Designing a minibinder against a DUF4442 domain-containing protein

A histidine sits in a loop of the target, just ahead of a helix and near the exposed edge of a β-strand. This is the site on a DUF4442 domain-containing protein from Pseudomonadota that an 82-residue minibinder is modelled to cover.

Target sequence: MNPQHLVLSLWQRWGGFAFGRWCYSRCLGWLVPYSGSISANVLQLKPGYALVSLRDRRAVRNHLHSIHALALANLGELSSGLAMMAALPNNIKAIVTKLEVTYLKKARGQVHAEGFANPPTHIVEPTEHIVSAAIKDDGGDVVATLQIVWQLKPEEVVP

Starting binder: STEVIIVPVDDPDALESLALYIDFVITFSDIAATLTIRIRENDDGDYFFEVELKFLGRWNDDDDEDDDRDDRDDRDDRDDDD

A model of the two together, with the target as the first chain:
């Protein structure tokens, strides 16, 4: 069986992507405002691009001086996913199969994530597509970058 | 160096422990790192998360001087151990 089938099964069991389950497990009951909600502010959204800011109401700790690593991963996935879904036709299903985050600098205060995607608008067979995000602090420094691999497949109801 | 951790996709306690470990290593250890998560199937048809942490080096060796200087102007411009 392929990884896409596994990700779908996991999603149905936990109600989200594998990353959503990680955020749920990490938070132990406060997950929703942090991982899956629009607690982040969407500042721009168009096909292939999204700009999202993270409010630091619980992700920044004074004694840690940084935003949690998984909050950054979630933010980058959100921005790139919005960019992707805004460009993706309704007749294409999409599932994350791989997430890669590179943490480059401590993230403090408010951060902004830019998501970039250029998915195909027509496919006839399962196709892999990679989207990206960059997360910057208020000083313009990149604190993390993301590469996210999606499996795209045509909607099964078409024939 | 690289660490690889394998966790069953349907074991929420293992997933929670992994998430806490990842946050601790990346956030508390000041180590720049790449986190890669893949979904794998073994020969028995069971599914696992394969989590790879590739450590790149300490992420604050150069940048902390500016931040520390701002914090330390009040109390420690006589010492280099601030």

The structures are predicted, and every effect on binding is a computational judgement of the modelled interface, with nothing measured.

At the start, the binder's second strand pairs with the target's strand at Leu99, Val101 and Tyr103, while its first helix meets the target's Leu64, His68 and Ala69. Each variant is made from the working design, the best so far, and compared with it. Substitutions always refer to the binder.

1. What does D30K, a charge reversal in a binder loop, do? Result: the variant ranks about level. Asp30 forms a salt bridge with the target's Lys106, whereas Lys30 finds no lasting partner and the binder repositions. The bridge appears dispensable, and the starting design stays.

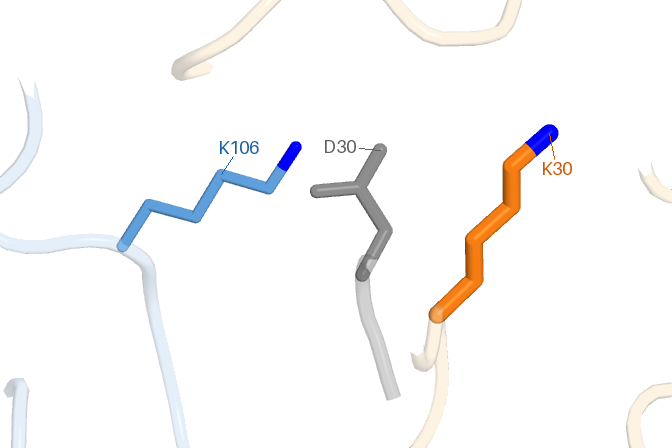
D30K beside the target's Lys106, with the old side chain gray, the new one orange and target residues blue. These views use one predicted model apiece and draw its polar contacts as dashes; the discussion ignores those that don't recur across predictions.

2. How does Y47P, in the binder's third strand, fare? Result: the prediction is essentially unchanged. Proline removes a backbone hydrogen-bond donor and the binder shifts, but neither residue holds a contact with the target. Tyr47 is kept.

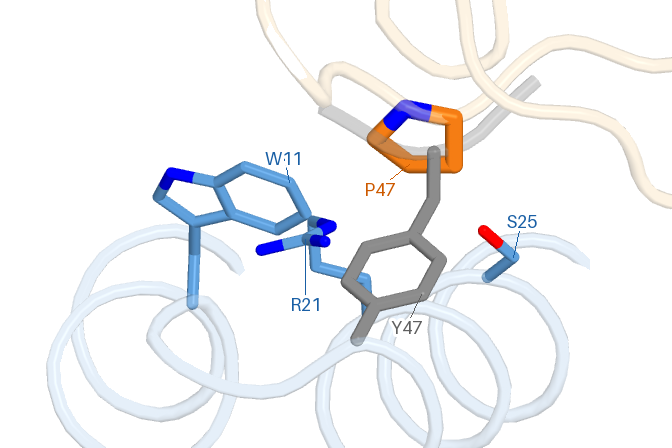
Y47P with the target's Trp11, Arg21 and Ser25, the old binder overlaid on the new pose.

3. What follows from E41Q, which removes a charge in the second strand? Result: the score shows no real difference. Neither side chain engages the target. The binder moves and its Thr27 comes against the target's Leu64, without evident benefit, so Glu41 stays.

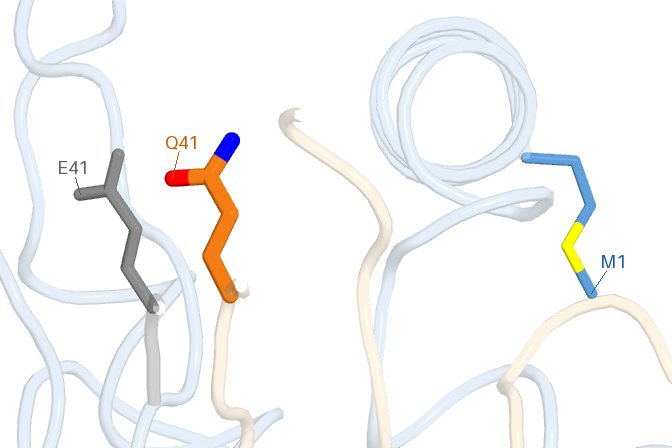
E41Q with the target's Met1.

4. What about A19S+L35Q, in the first helix and second strand? Result: the pair comes out behind in the prediction. Ala19 only grazes the target's Leu70, but Leu35 pairs its backbone with the target's Val101 and rests against Tyr103. The variant cannot be placed reliably. A polar glutamine may suit that hydrophobic spot poorly, though the substitutions are not separated, and both are dropped.

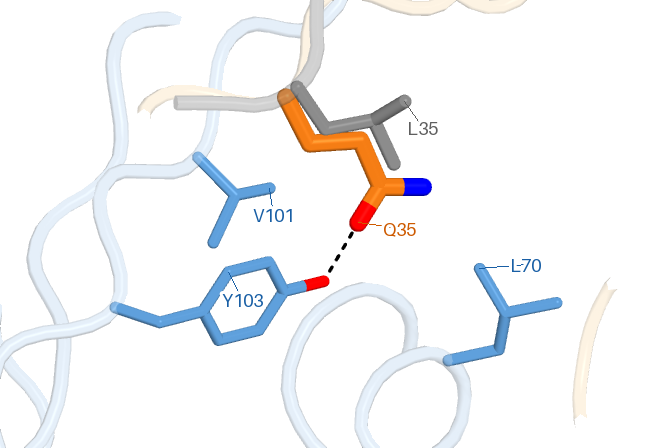
L35Q with the target's Leu70, Val101 and Tyr103.

5. How does R38E, a charge reversal in the second strand, compare? Result: predicted affinity is higher. Arg38 lies against the target's Lys98, putting positive charges close together. Glu38 keeps the side-chain contact as the binder resettles. No salt bridge is seen, so relief of repulsion is the likely explanation. R38E enters the working design.

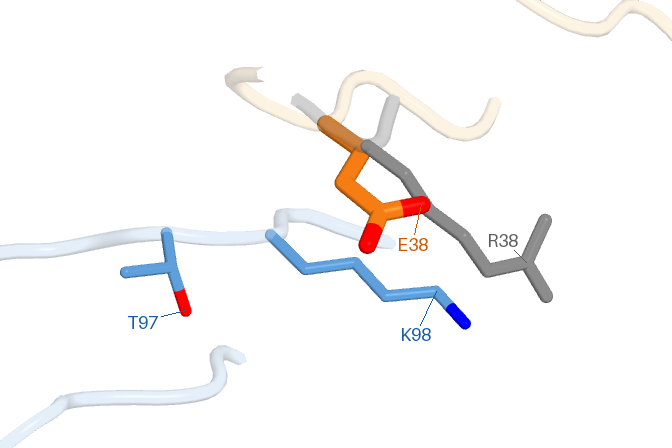
R38E with the target's Thr97 and Lys98.

6. What does A33V do in the same strand? Result: it outperforms the working design in silico. Both residues share a backbone hydrogen bond with the target's Tyr103. Valine favors strand geometry and may steady this end of the pairing. Meanwhile, the target's Lys106 loses its salt bridge to the binder's Asp30 and gains a hydrogen bond to the backbone of Ile26. Val33 is carried forward.

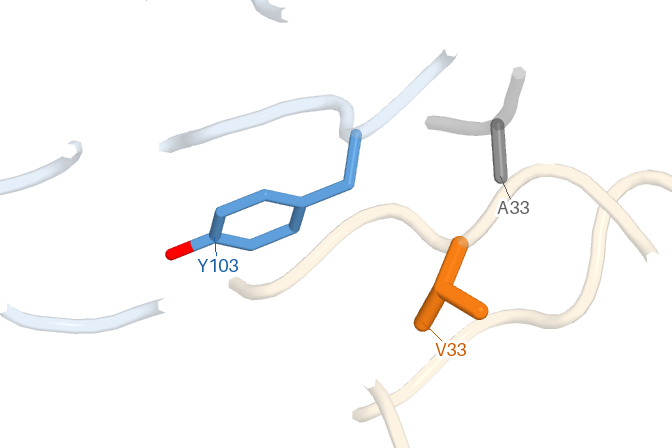
A33V with the target's Tyr103.

7. And I6V+L53I, in the first and third strands? Result: the ranking holds about even. Neither position touches the target consistently, before or after. Elsewhere, the binder's Leu15 and Leu18 reach the target's Trp22, and Ala19 reaches its Arg26. These extra contacts bring no clear advantage, and the pair is left out.

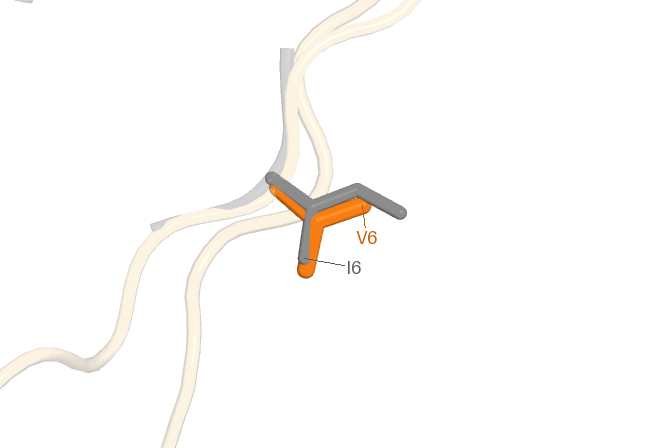
I6V, with the old binder overlaid on the new pose and no target residue near enough to draw.

8. What happens with P12D+W59Y+R78E, spread over both helices and a loop? Result: the variant is superior by the score. None of the old residues has a persistent target contact in the working design. Afterwards the binder sits differently, with Asp12 brushing the target's Arg26 and Tyr59 and Glu78 still unengaged. Added negative charge might suit the target's basic residues, but the contacts explain little and no single substitution can be credited. All three are adopted.

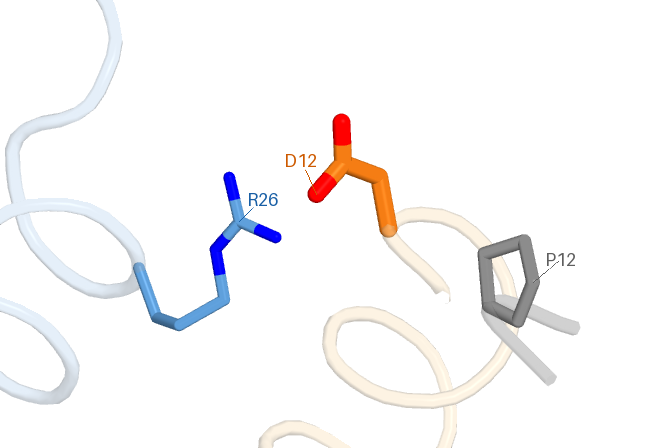
P12D with the target's Arg26.

9. How does L15M+I39A, in the first helix and second strand, perform? Result: it ranks lower. The binder's Leu15 now lies against the target's Trp22, and Ile39 against Phe19. Both contacts vanish, although Ala39 preserves the backbone hydrogen bond with the target's Thr97. The binder moves, and its Ile22 leaves the target's Leu70. Lost hydrophobic packing is a plausible cause, and neither substitution is retained.

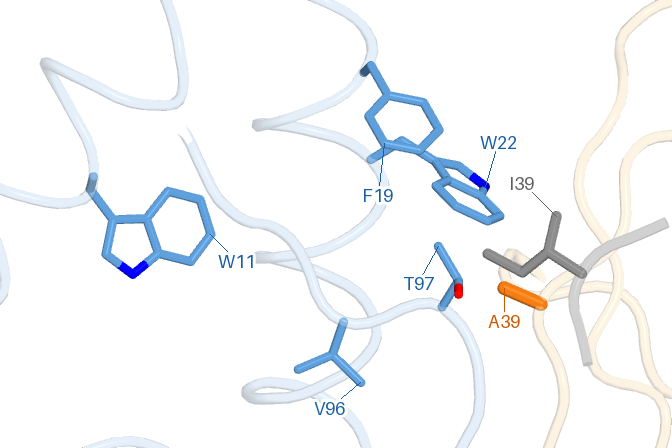
I39A with the target's Trp11, Phe19, Trp22, Val96 and Thr97.

10. What does L18I, an exchange of isomers in the first helix, do? Result: it underperforms in silico. Neither residue has a stable target contact. The binder shifts and its Ile37 gains packing with the target's Leu99, so the contacts do not account for the decline. Leu18 stays.

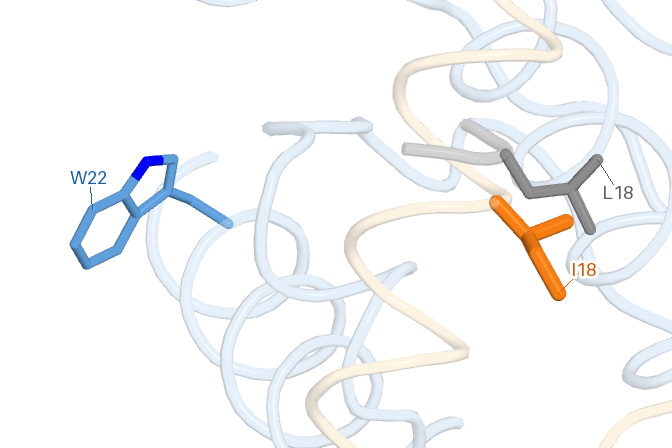
L18I with the target's Trp22.

11. What about an aromatic ring at that position, L18F? Result: the variant falls far behind in the prediction. No dependable binding arrangement emerges. Since both isoleucine and phenylalanine do worse, leucine's shape may help seat the helix within the binder's own fold. Leu18 remains.

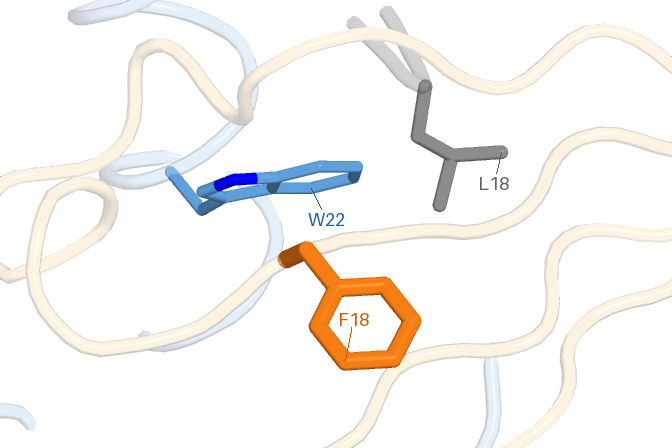
L18F with the target's Trp22, the variant overlaid on the earlier design's pose.

12. How does L15Y, one helical turn away, fare? Result: it is greatly inferior by the score. Leu15 nestles against the target's Trp22, whereas the tyrosine variant has no trustworthy placement. A rigid ring with a polar tip may not fit where an aliphatic chain does. Leu15 is kept.

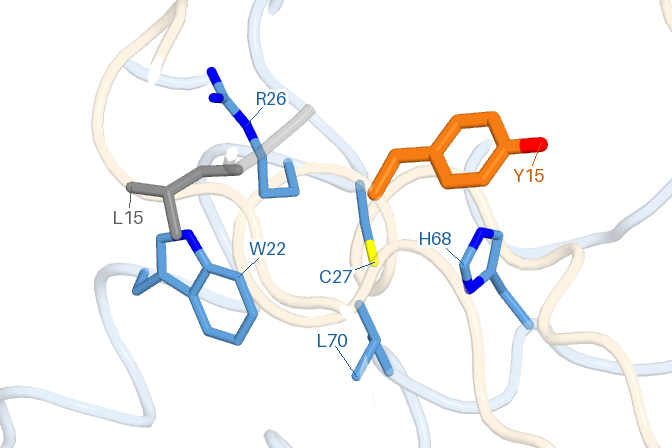
L15Y with the target's Trp22, Arg26, Cys27, His68 and Leu70, the variant overlaid on the earlier design's pose.

13. What comes of T27S, late in the first helix? Result: predicted affinity is about the same. Thr27 hydrogen-bonds to the target's Asn62 and leans on Leu64. Serine, a methyl group smaller, keeps the Asn62 bond, gives up Leu64 and bonds to the target's Lys106 through its backbone. The exchange seems even, and the working design stands.

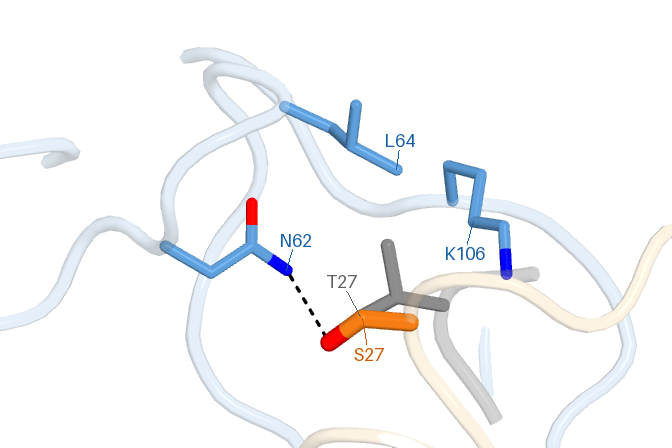
T27S with the target's Asn62, Leu64 and Lys106.

14. What does D23N+T27A do in that helix? Result: the pair comes out ahead in the prediction. Asp23 lies against the target's His68 and hydrogen-bonds to the backbone of Ala69. Asn23 keeps both interactions and adds packing and a backbone-directed hydrogen bond with the target's Leu70. Its amide can donate as well as accept hydrogen bonds, and should be easier to bury than a charge. Ala27 gives up the target's Asn62 and Leu64, but its backbone bonds to Lys106. Their separate contributions are unknown, and both join the working design.

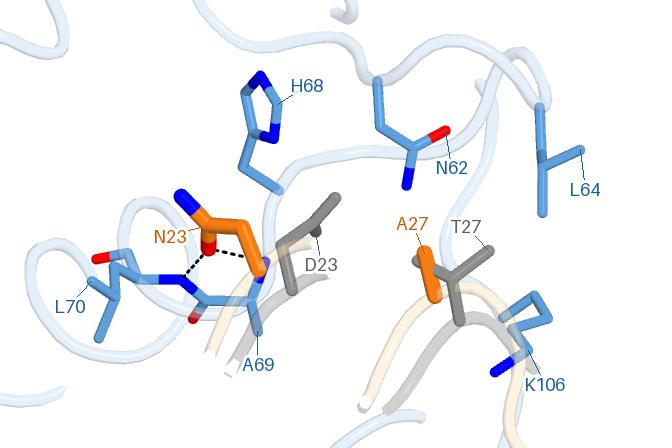
D23N+T27A with the target's Asn62, Leu64, His68, Ala69, Leu70 and Lys106.

15. How does N23D+I26V+D82N, in the first helix and at the C-terminus, compare? Result: predicted affinity is lower. Asp23 gains a hydrogen bond to the target's His68 and keeps Ala69, but loses its hold on Leu70. Val26 retains isoleucine's contacts with the target's Ala69, Tyr103 and Lys106, using a smaller side chain. Position 82 is away from the interface in both forms. The variant is set aside.

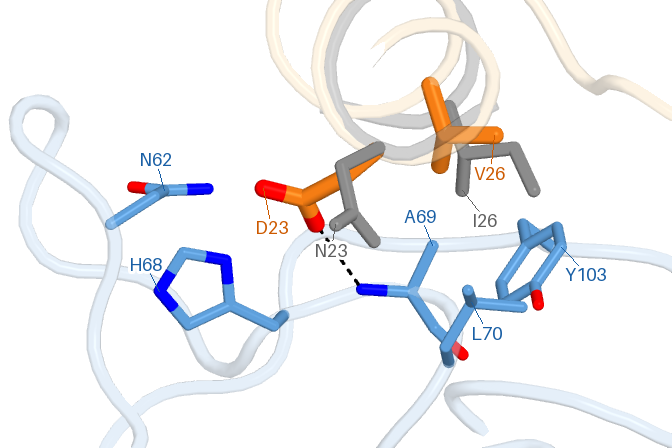
N23D+I26V with the target's Asn62, His68, Ala69, Leu70 and Tyr103, the old binder overlaid on the new pose.

16. And N23D+I26V on its own? Result: this variant also ranks lower. The contacts change in the same way, so the decline does not require D82N. Losing the target's Leu70 is a likely cause, but valine may also fill its space less well. Asn23 and Ile26 stay.

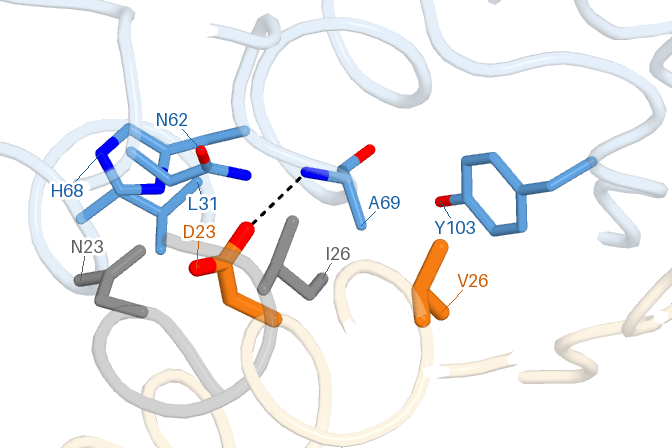
N23D+I26V with the target's Leu31, Asn62, His68, Ala69 and Tyr103, the old binder overlaid on the new pose.

17. What follows from L15M+I22V+F28R, all in the first helix? Result: the prediction is roughly a tie. Leu15 by now has no regular partner, while Met15 reaches the target's Cys27 as the binder shifts. Val22 keeps isoleucine's contact with the target's Leu70. Phe28 rests on the target's Leu64, whereas Arg28 only skims Leu64 and Lys106. Gains and losses may cancel, and none of these is adopted.

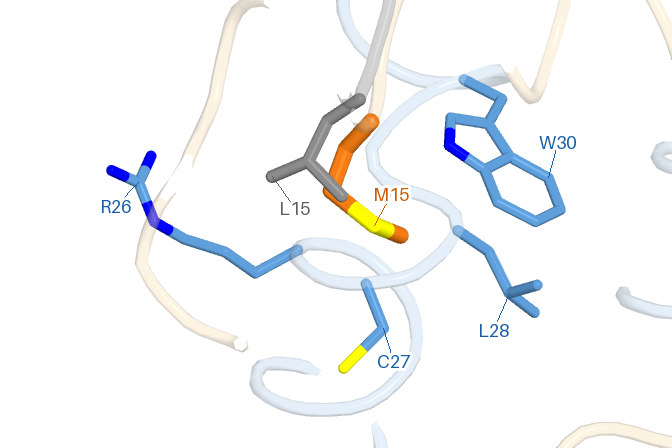
L15M with the target's Arg26, Cys27, Leu28 and Trp30, the old binder overlaid on the new pose.

18. What does R75E, a charge reversal in the second helix, do? Result: the ranking barely moves. The binder adjusts its position, but neither residue engages the target, so extra negative charge is not automatically useful. Arg75 stays.

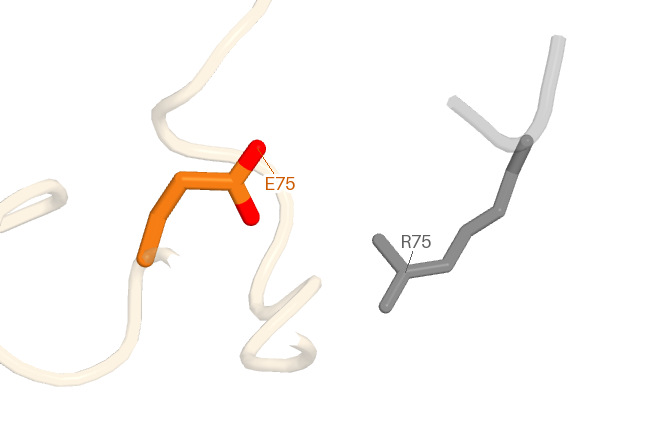
R75E, with the old binder overlaid on the new pose and no target residue near enough to draw.

The best design overall is variant 14, which carries P12D+D23N+T27A+A33V+R38E+W59Y+R78E. It ranks far above the start in the prediction, and its interface is modelled with confidence.

Final binder: STEVIIVPVDDDDALESLALYINFVIAFSDIAVTLTIEIRENDDGDYFFEVELKFLGRYNDDDDEDDDRDDRDDRDDEDDDD

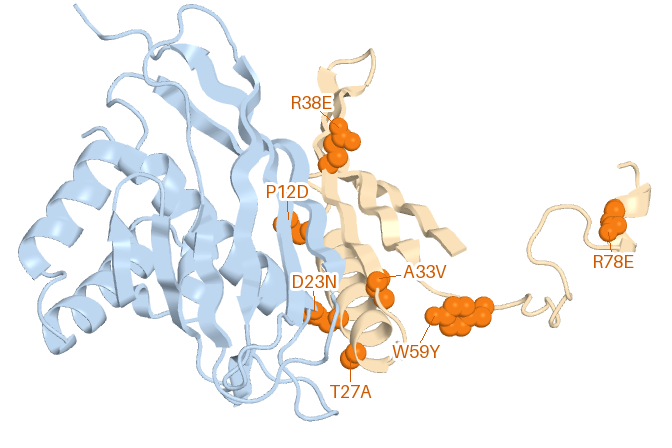
The final complex, with the target pale blue, the binder pale orange and side chains that differ from the start as orange spheres.

What does this target want from a binder? The predictions favor a strand whose backbone, at positions 33, 35, 37 and 39, pairs with the target's Tyr103, Val101, Leu99 and Thr97. They favor strand-forming valine at 33, hydrophobic leucine at 35 and glutamate at 38 beside the target's Lys98. The binder's Thr34 adds contacts with Glu100 and Thr102, and Thr36 with Lys98.

In the helix, the favored arrangement has a neutral amide at 23, lying against the target's His68 and bonding to the backbone of Ala69 and Leu70. Hydrophobic side chains surround it: Ile22 on the target's Leu70, Ile26 on Ala69 and Tyr103, and Phe28 on Leu64. A small alanine serves at 27, and the backbone at 26, 27 and 29 holds the target's Lys106 without a salt bridge.

The predictions argue against a positive charge at 38, isoleucine at 18 and especially phenylalanine at 18 or tyrosine at 15. With less certainty, because these were tried only in combination, they also disfavor glutamine at 35, alanine at 39, and aspartate at 23 together with valine at 26.